The target is a polyhydroxyalkanoic acid system family protein from Variovorax.

Target sequence: MSEIHIERNHTLGIERAREVARGWLTKVESEYGMDCKYSEGWVSDTAKFSRPGADGTLRVTEDNFSLRMTLGFLMESYTRQIEEQITRNLDELLGDADKSG

Starting nanobody (VHH), numbered sequentially: QVQLQESGGGLVQAGGSLRLSCAASGSTSGIEMEDWDRQAPGKQRELVATIYSNGEALYADSVKGRFTISRDNAKNTVYLQMNSLKPEDTAVYYCNALVMLSEYNLRFYWGQGTQVTVSS

All structures and binding changes described here are computational predictions, not experimental observations.

Step 1 makes the binder mutations L98→A + Y104→L + L106→M, all in CDR3. On the target, L98 contacts Y78, Y104 contacts Q81, E84 and R88, and L106 contacts Y78, Q81 and Q85. Predicted affinity is much lower than for the starting design. No reliable pose emerges, though the small alanine may leave target Y78 poorly covered.

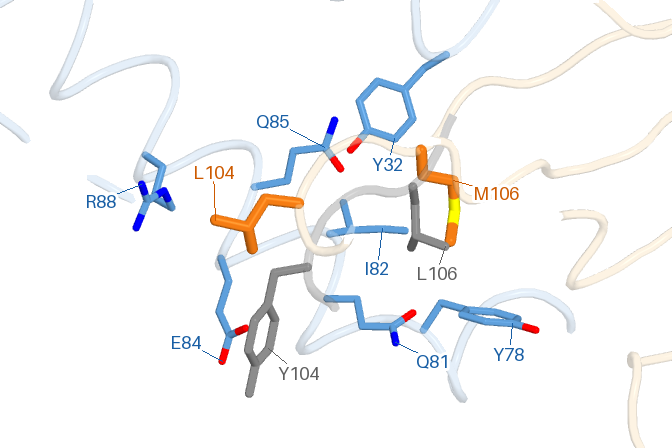
Y104→L + L106→M near target Y78, Q81 and R88, with old side chains gray, new ones orange and target residues blue. Here and below, any dashes link polar atoms that lie close in one sampled model; some don't hold up in repeat predictions, and the text doesn't count them.

Step 2 tries M33→V + L58→F + Y104→W. M33 rests against target L74, L58 against target F73, and Y104 against target Q81 and E84. The combination is predicted to impair binding. The binder's placement is uncertain, so the cause is unclear.

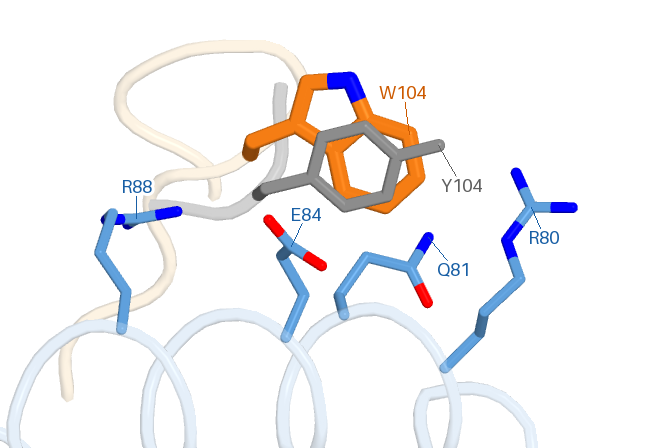
Y104→W beside target Q81, E84 and R88.

Step 3 is D35→L in CDR1, where the aspartate only grazes target R51 and L74. Predicted affinity is much higher, and this becomes the best design so far. Leucine touches those residues just as lightly, while binder R45 gains a salt bridge to the target's own D35. The benefit plausibly comes from removing a charge that is costly to bury near a hydrophobic patch.

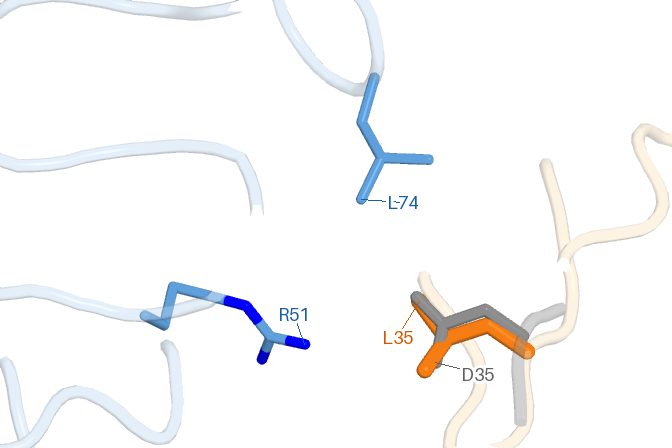
D35→L with target R51 and L74.

Step 4 adds M33→G + Y52→H + L106→S. M33 lies against target L74, Y52 hydrogen-bonds to that residue's backbone, and L106 leans on target Y78 and Q81. The set is predicted to improve binding, and all three are kept. In a shifted pose, H52 meets target Y78, the new glycine makes little contact, and S106 hydrogen-bonds to target Y32 while retaining the backbone bond to target Q85. The serine's new bond may contribute, but this step cannot separate the mutations.

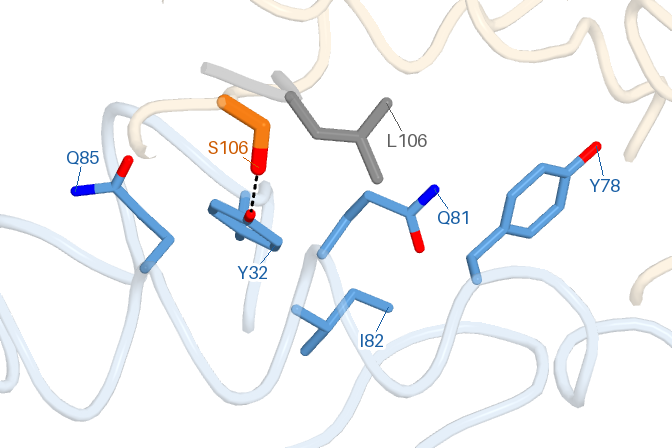
L106→S among target Y32, Y78, Q81 and Q85.

Step 5 combines L58→I + L98→Y + R107→Y. L58 covers target F73 and L74, L98 touches target Y78, and R107 lies along target E31 and hydrogen-bonds to the backbone of target S30. Against the best design so far, this is predicted to be very harmful. No dependable pose is found; crowding by the added rings is one possible cause.

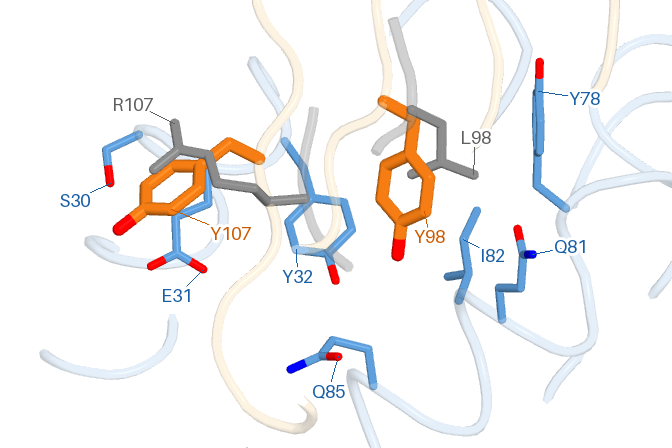
L98→Y + R107→Y near target S30, E31 and Y78.

Step 6 introduces G33→E + N96→E + S106→V. Binder G33 and N96 only brush target Y78 and R51, respectively, while S106 bonds to target Y32 and Q85. Predicted affinity is far lower, even though E33 hydrogen-bonds to target Y78 and E96 forms a salt bridge with target R51. Valine can hydrogen-bond only through its backbone, and binder E32, L47 and H52 lose contacts. These losses may outweigh the new polar pairs.

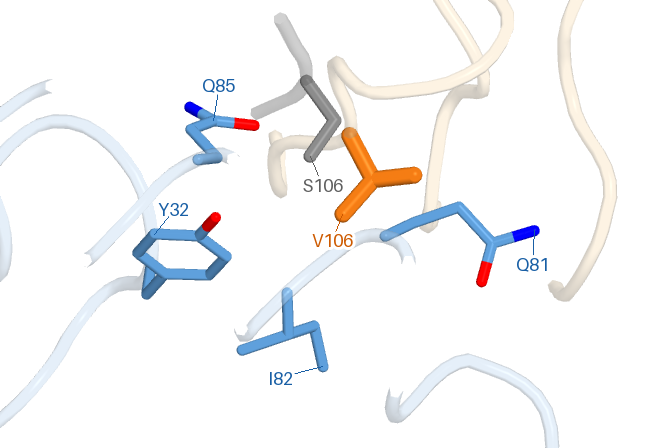
S106→V with target Y32, Q81 and Q85.

Step 7 tests T50→L + N105→A + F108→Y. T50 sits on target L74, and N105 hardly reaches the target. F108 nestles among target Y32, R51 and M75, its backbone bonded to that of target E31. The mutations are predicted to impair binding severely. The pose is unreliable, but an added hydroxyl might fit poorly in the F108 site.

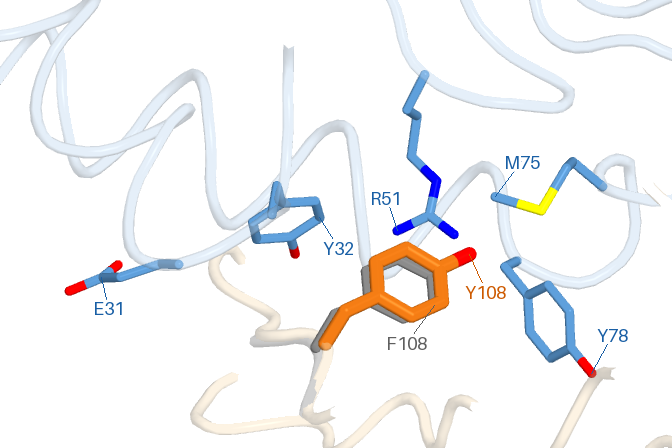
F108→Y laid onto the earlier design's pose, near target Y32, R51 and M75.

Step 8, R107→S, replaces the arginine that rests on target E31 and bonds to the backbone of target S30. Predicted affinity is lower. Serine bonds to the backbone of target E31 instead, and binder E32 loses its packing against target Y78. The short side chain probably cannot replace arginine's reach and contact surface.

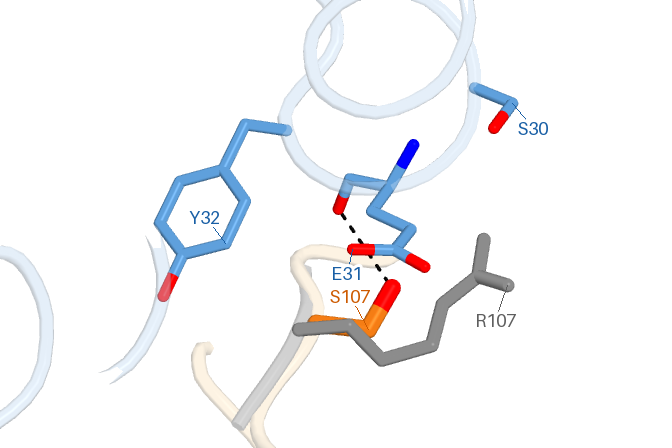
R107→S beside target S30, E31 and Y32.

Step 9 makes E32→L + L35→K + F108→Y. Binder E32 contacts target Y78 and hydrogen-bonds to target Q81, L35 skims target M75, and F108 meets target Y32, R51 and M75. This is predicted to be very harmful, and the complex cannot be modelled with confidence. A cost for returning charge to position 35 would fit step 3, although the other mutations may share the blame.

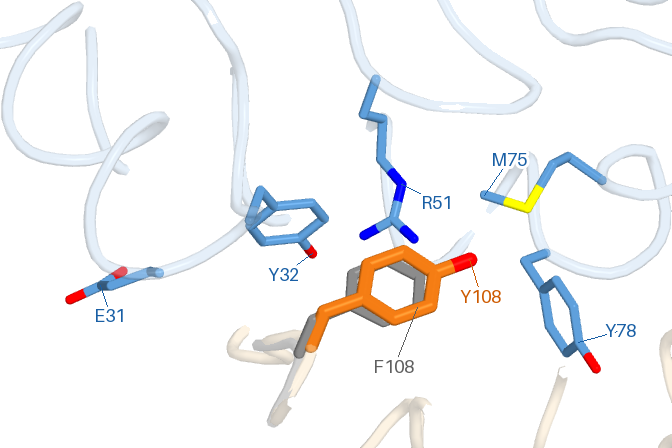
F108→Y superimposed on the earlier design's pose, with target E31, Y32 and R51.

Step 10 tries L58→I + S106→M + F108→K. On the target, L58 touches F73 and L74, S106 bonds to Y32 and Q85, and F108 contacts Y32, R51 and M75. Predicted affinity is much lower, with no trustworthy pose. Possible causes include losing the serine hydroxyl and swapping an aromatic ring for a positive charge beside target R51.

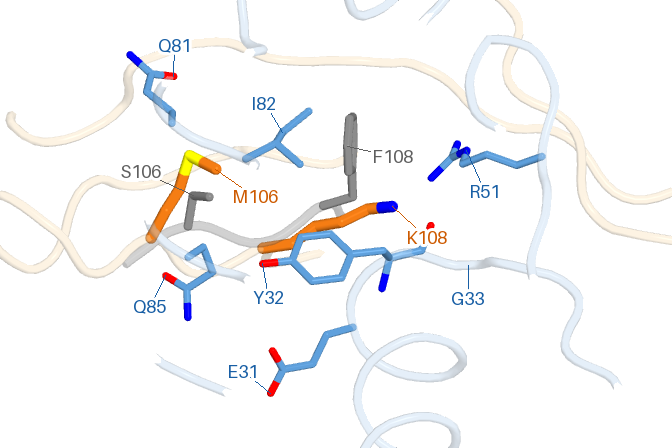
S106→M + F108→K near target Y32, R51 and Q85.

Step 11 is E34→T, at a CDR1 position in only faint contact with target Y78. It is predicted to be helpful and joins the best design so far. Threonine's contact is equally faint, and binder F108 loses its packing against target M75, so the contacts do not explain the gain. Shedding an unpaired charge near the interface may help.

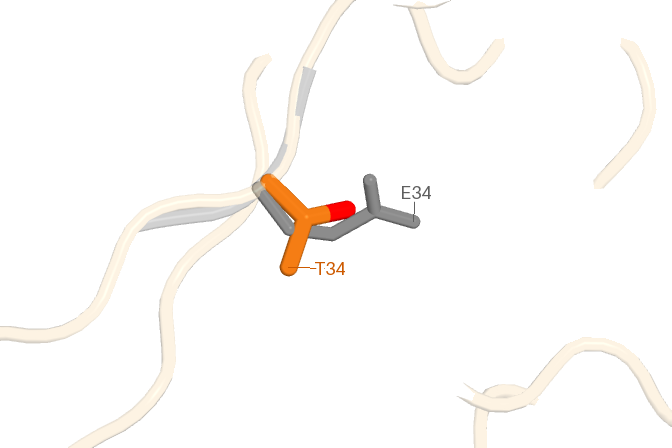
E34→T, with no target residue close enough to be drawn.

Step 12, S106→L, restores the starting residue where serine bonds to target Y32 through both side chain and backbone. The reversal is predicted to impair binding greatly. Leucine keeps the backbone bonds and lies against target Q81, I82 and Q85, but the hydroxyl bond disappears and binder E32, M100 and W110 lose packing. A small polar residue seems to seat the binder better here.

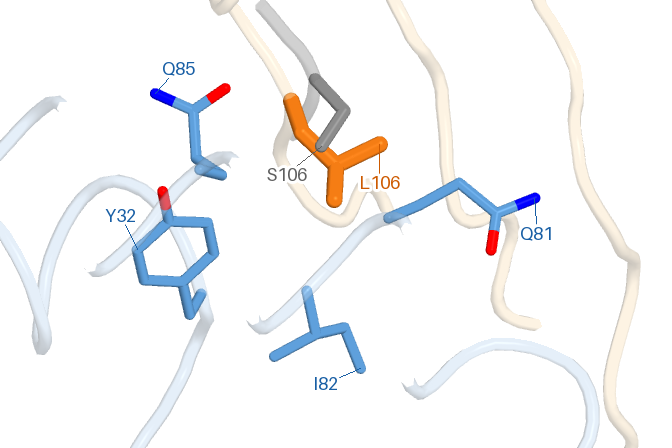
S106→L among target Y32, Q81, I82 and Q85.

Step 13 makes Y104→I, where the tyrosine now leans on target R88. Predicted affinity is essentially unchanged, and tyrosine stays. Isoleucine also rests against that arginine and adds a backbone hydrogen bond to it, suggesting that the ring is dispensable.

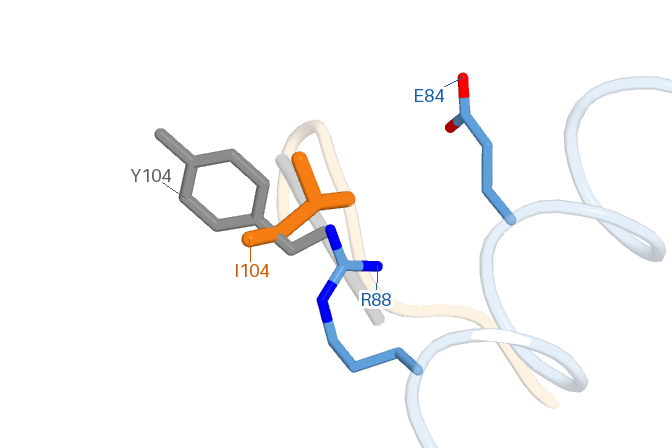
Y104→I beside target E84 and R88.

Step 14 combines G33→T + I51→L + Y104→S. Binder G33 and I51 scarcely contact target Y78, and Y104 lies on target R88. The set is predicted to be harmless but no help, and is not kept. T33 hydrogen-bonds to target Y78 and S104 to target R88. These gains may be offset as T50 loses its bond to target Y78 and S106 its backbone bond to target Y32.

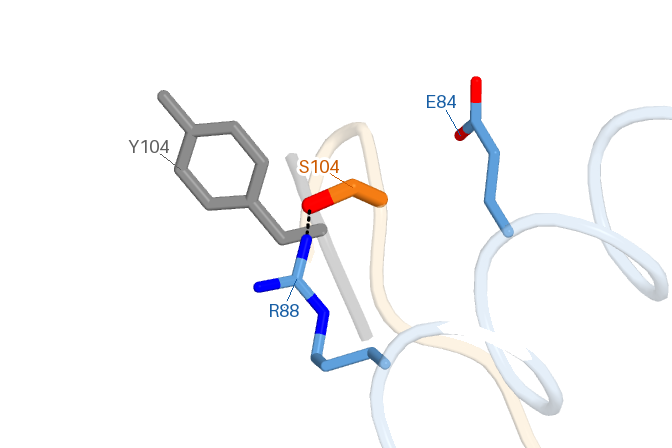
Y104→S with target E84 and R88.

Step 15 tests L58→Y in CDR2, where leucine covers target F73 and L74. Predicted affinity is about the same, so leucine remains. The pose moves, with tyrosine touching only target F73. Binder D37 gains a salt bridge to target R51 while binder L47 leaves target L74 and M75, apparently an even trade.

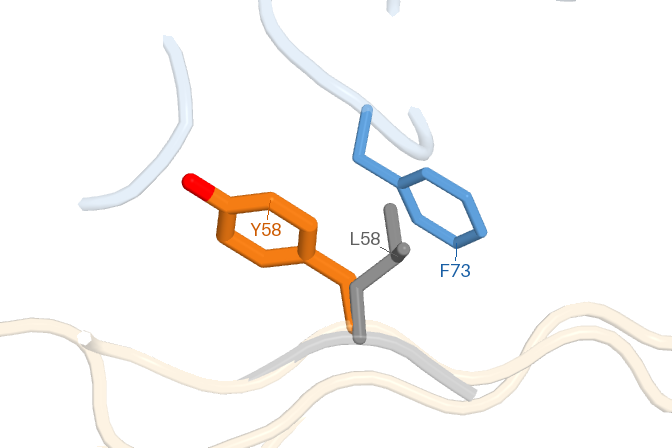
L58→Y near target F73, with the old binder laid onto the new pose.

Step 16, L98→K, changes a leucine that sits against target Y78. It is predicted to be very harmful. No convincing pose results, probably because a charged side chain is poorly suited to this hydrophobic contact.

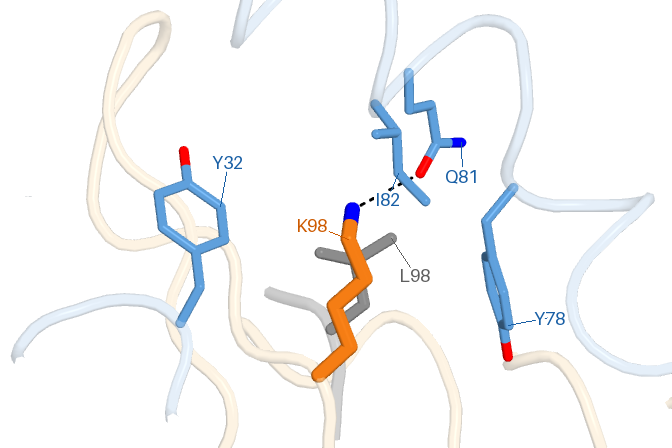
L98→K near target Y32, Y78 and Q81.

Step 17 makes E32→Q + E56→K + S106→L. Binder E32 touches target Y78 and Q81, E56 has no lasting target contact, and S106 bonds to target Y32 and Q85. Predicted affinity is lower. Q32 keeps the hydrogen bond to target Q81 but loses the packing, and leucine sits as in step 12, making the loss of serine a likely contributor.

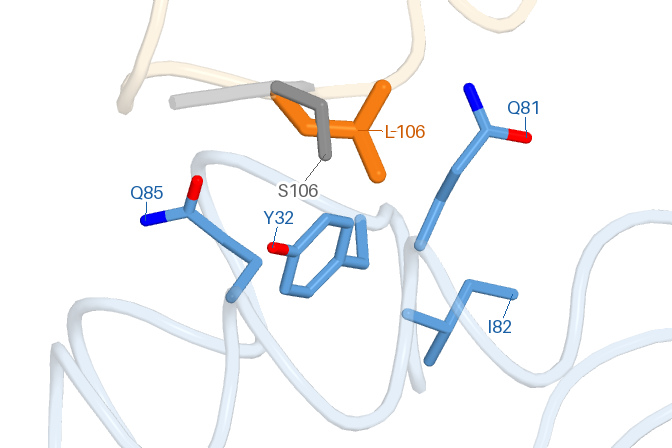
S106→L beside target Y32, Q81, I82 and Q85.

The best design overall comes from step 11 and carries M33→G + E34→T + D35→L + Y52→H + L106→S. Its predicted affinity is much higher than the starting design's, and its interface is modelled with confidence.

Final sequence: QVQLQESGGGLVQAGGSLRLSCAASGSTSGIEGTLWDRQAPGKQRELVATIHSNGEALYADSVKGRFTISRDNAKNTVYLQMNSLKPEDTAVYYCNALVMLSEYNSRFYWGQGTQVTVSS

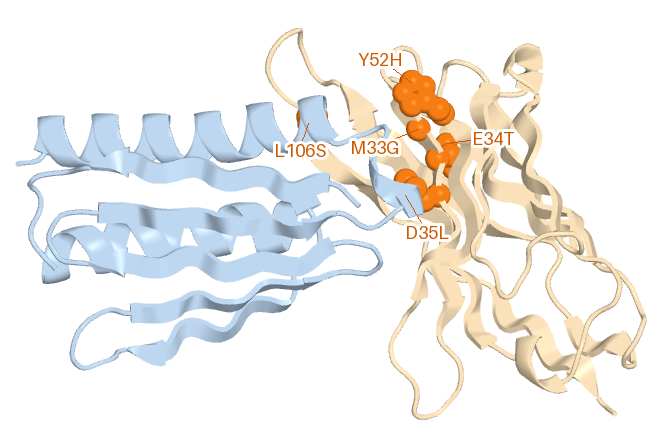
The final complex, with the target pale blue, the binder pale orange and side chains that differ from the start as orange spheres.

The predictions favor a largely uncharged binder surface over target F73, L74, M75 and Y78, supplied by L35, L47, T50, H52, L58 and L98. Single mutations support leucine over aspartate at 35, leucine over lysine at 98, and threonine over glutamate at 34. In CDR3, they favor a small hydroxyl-bearing S106 that bonds to target Y32, and a long R107 that reaches target S30 and E31. The aromatic F108 also appears worth keeping, though it was never changed alone. Binder position 104 tolerates isoleucine or serine, and position 58 tolerates tyrosine. The predictions argue against charge at 35 or 98, larger hydrophobic residues at 106, and new polar contacts gained at the expense of existing packing.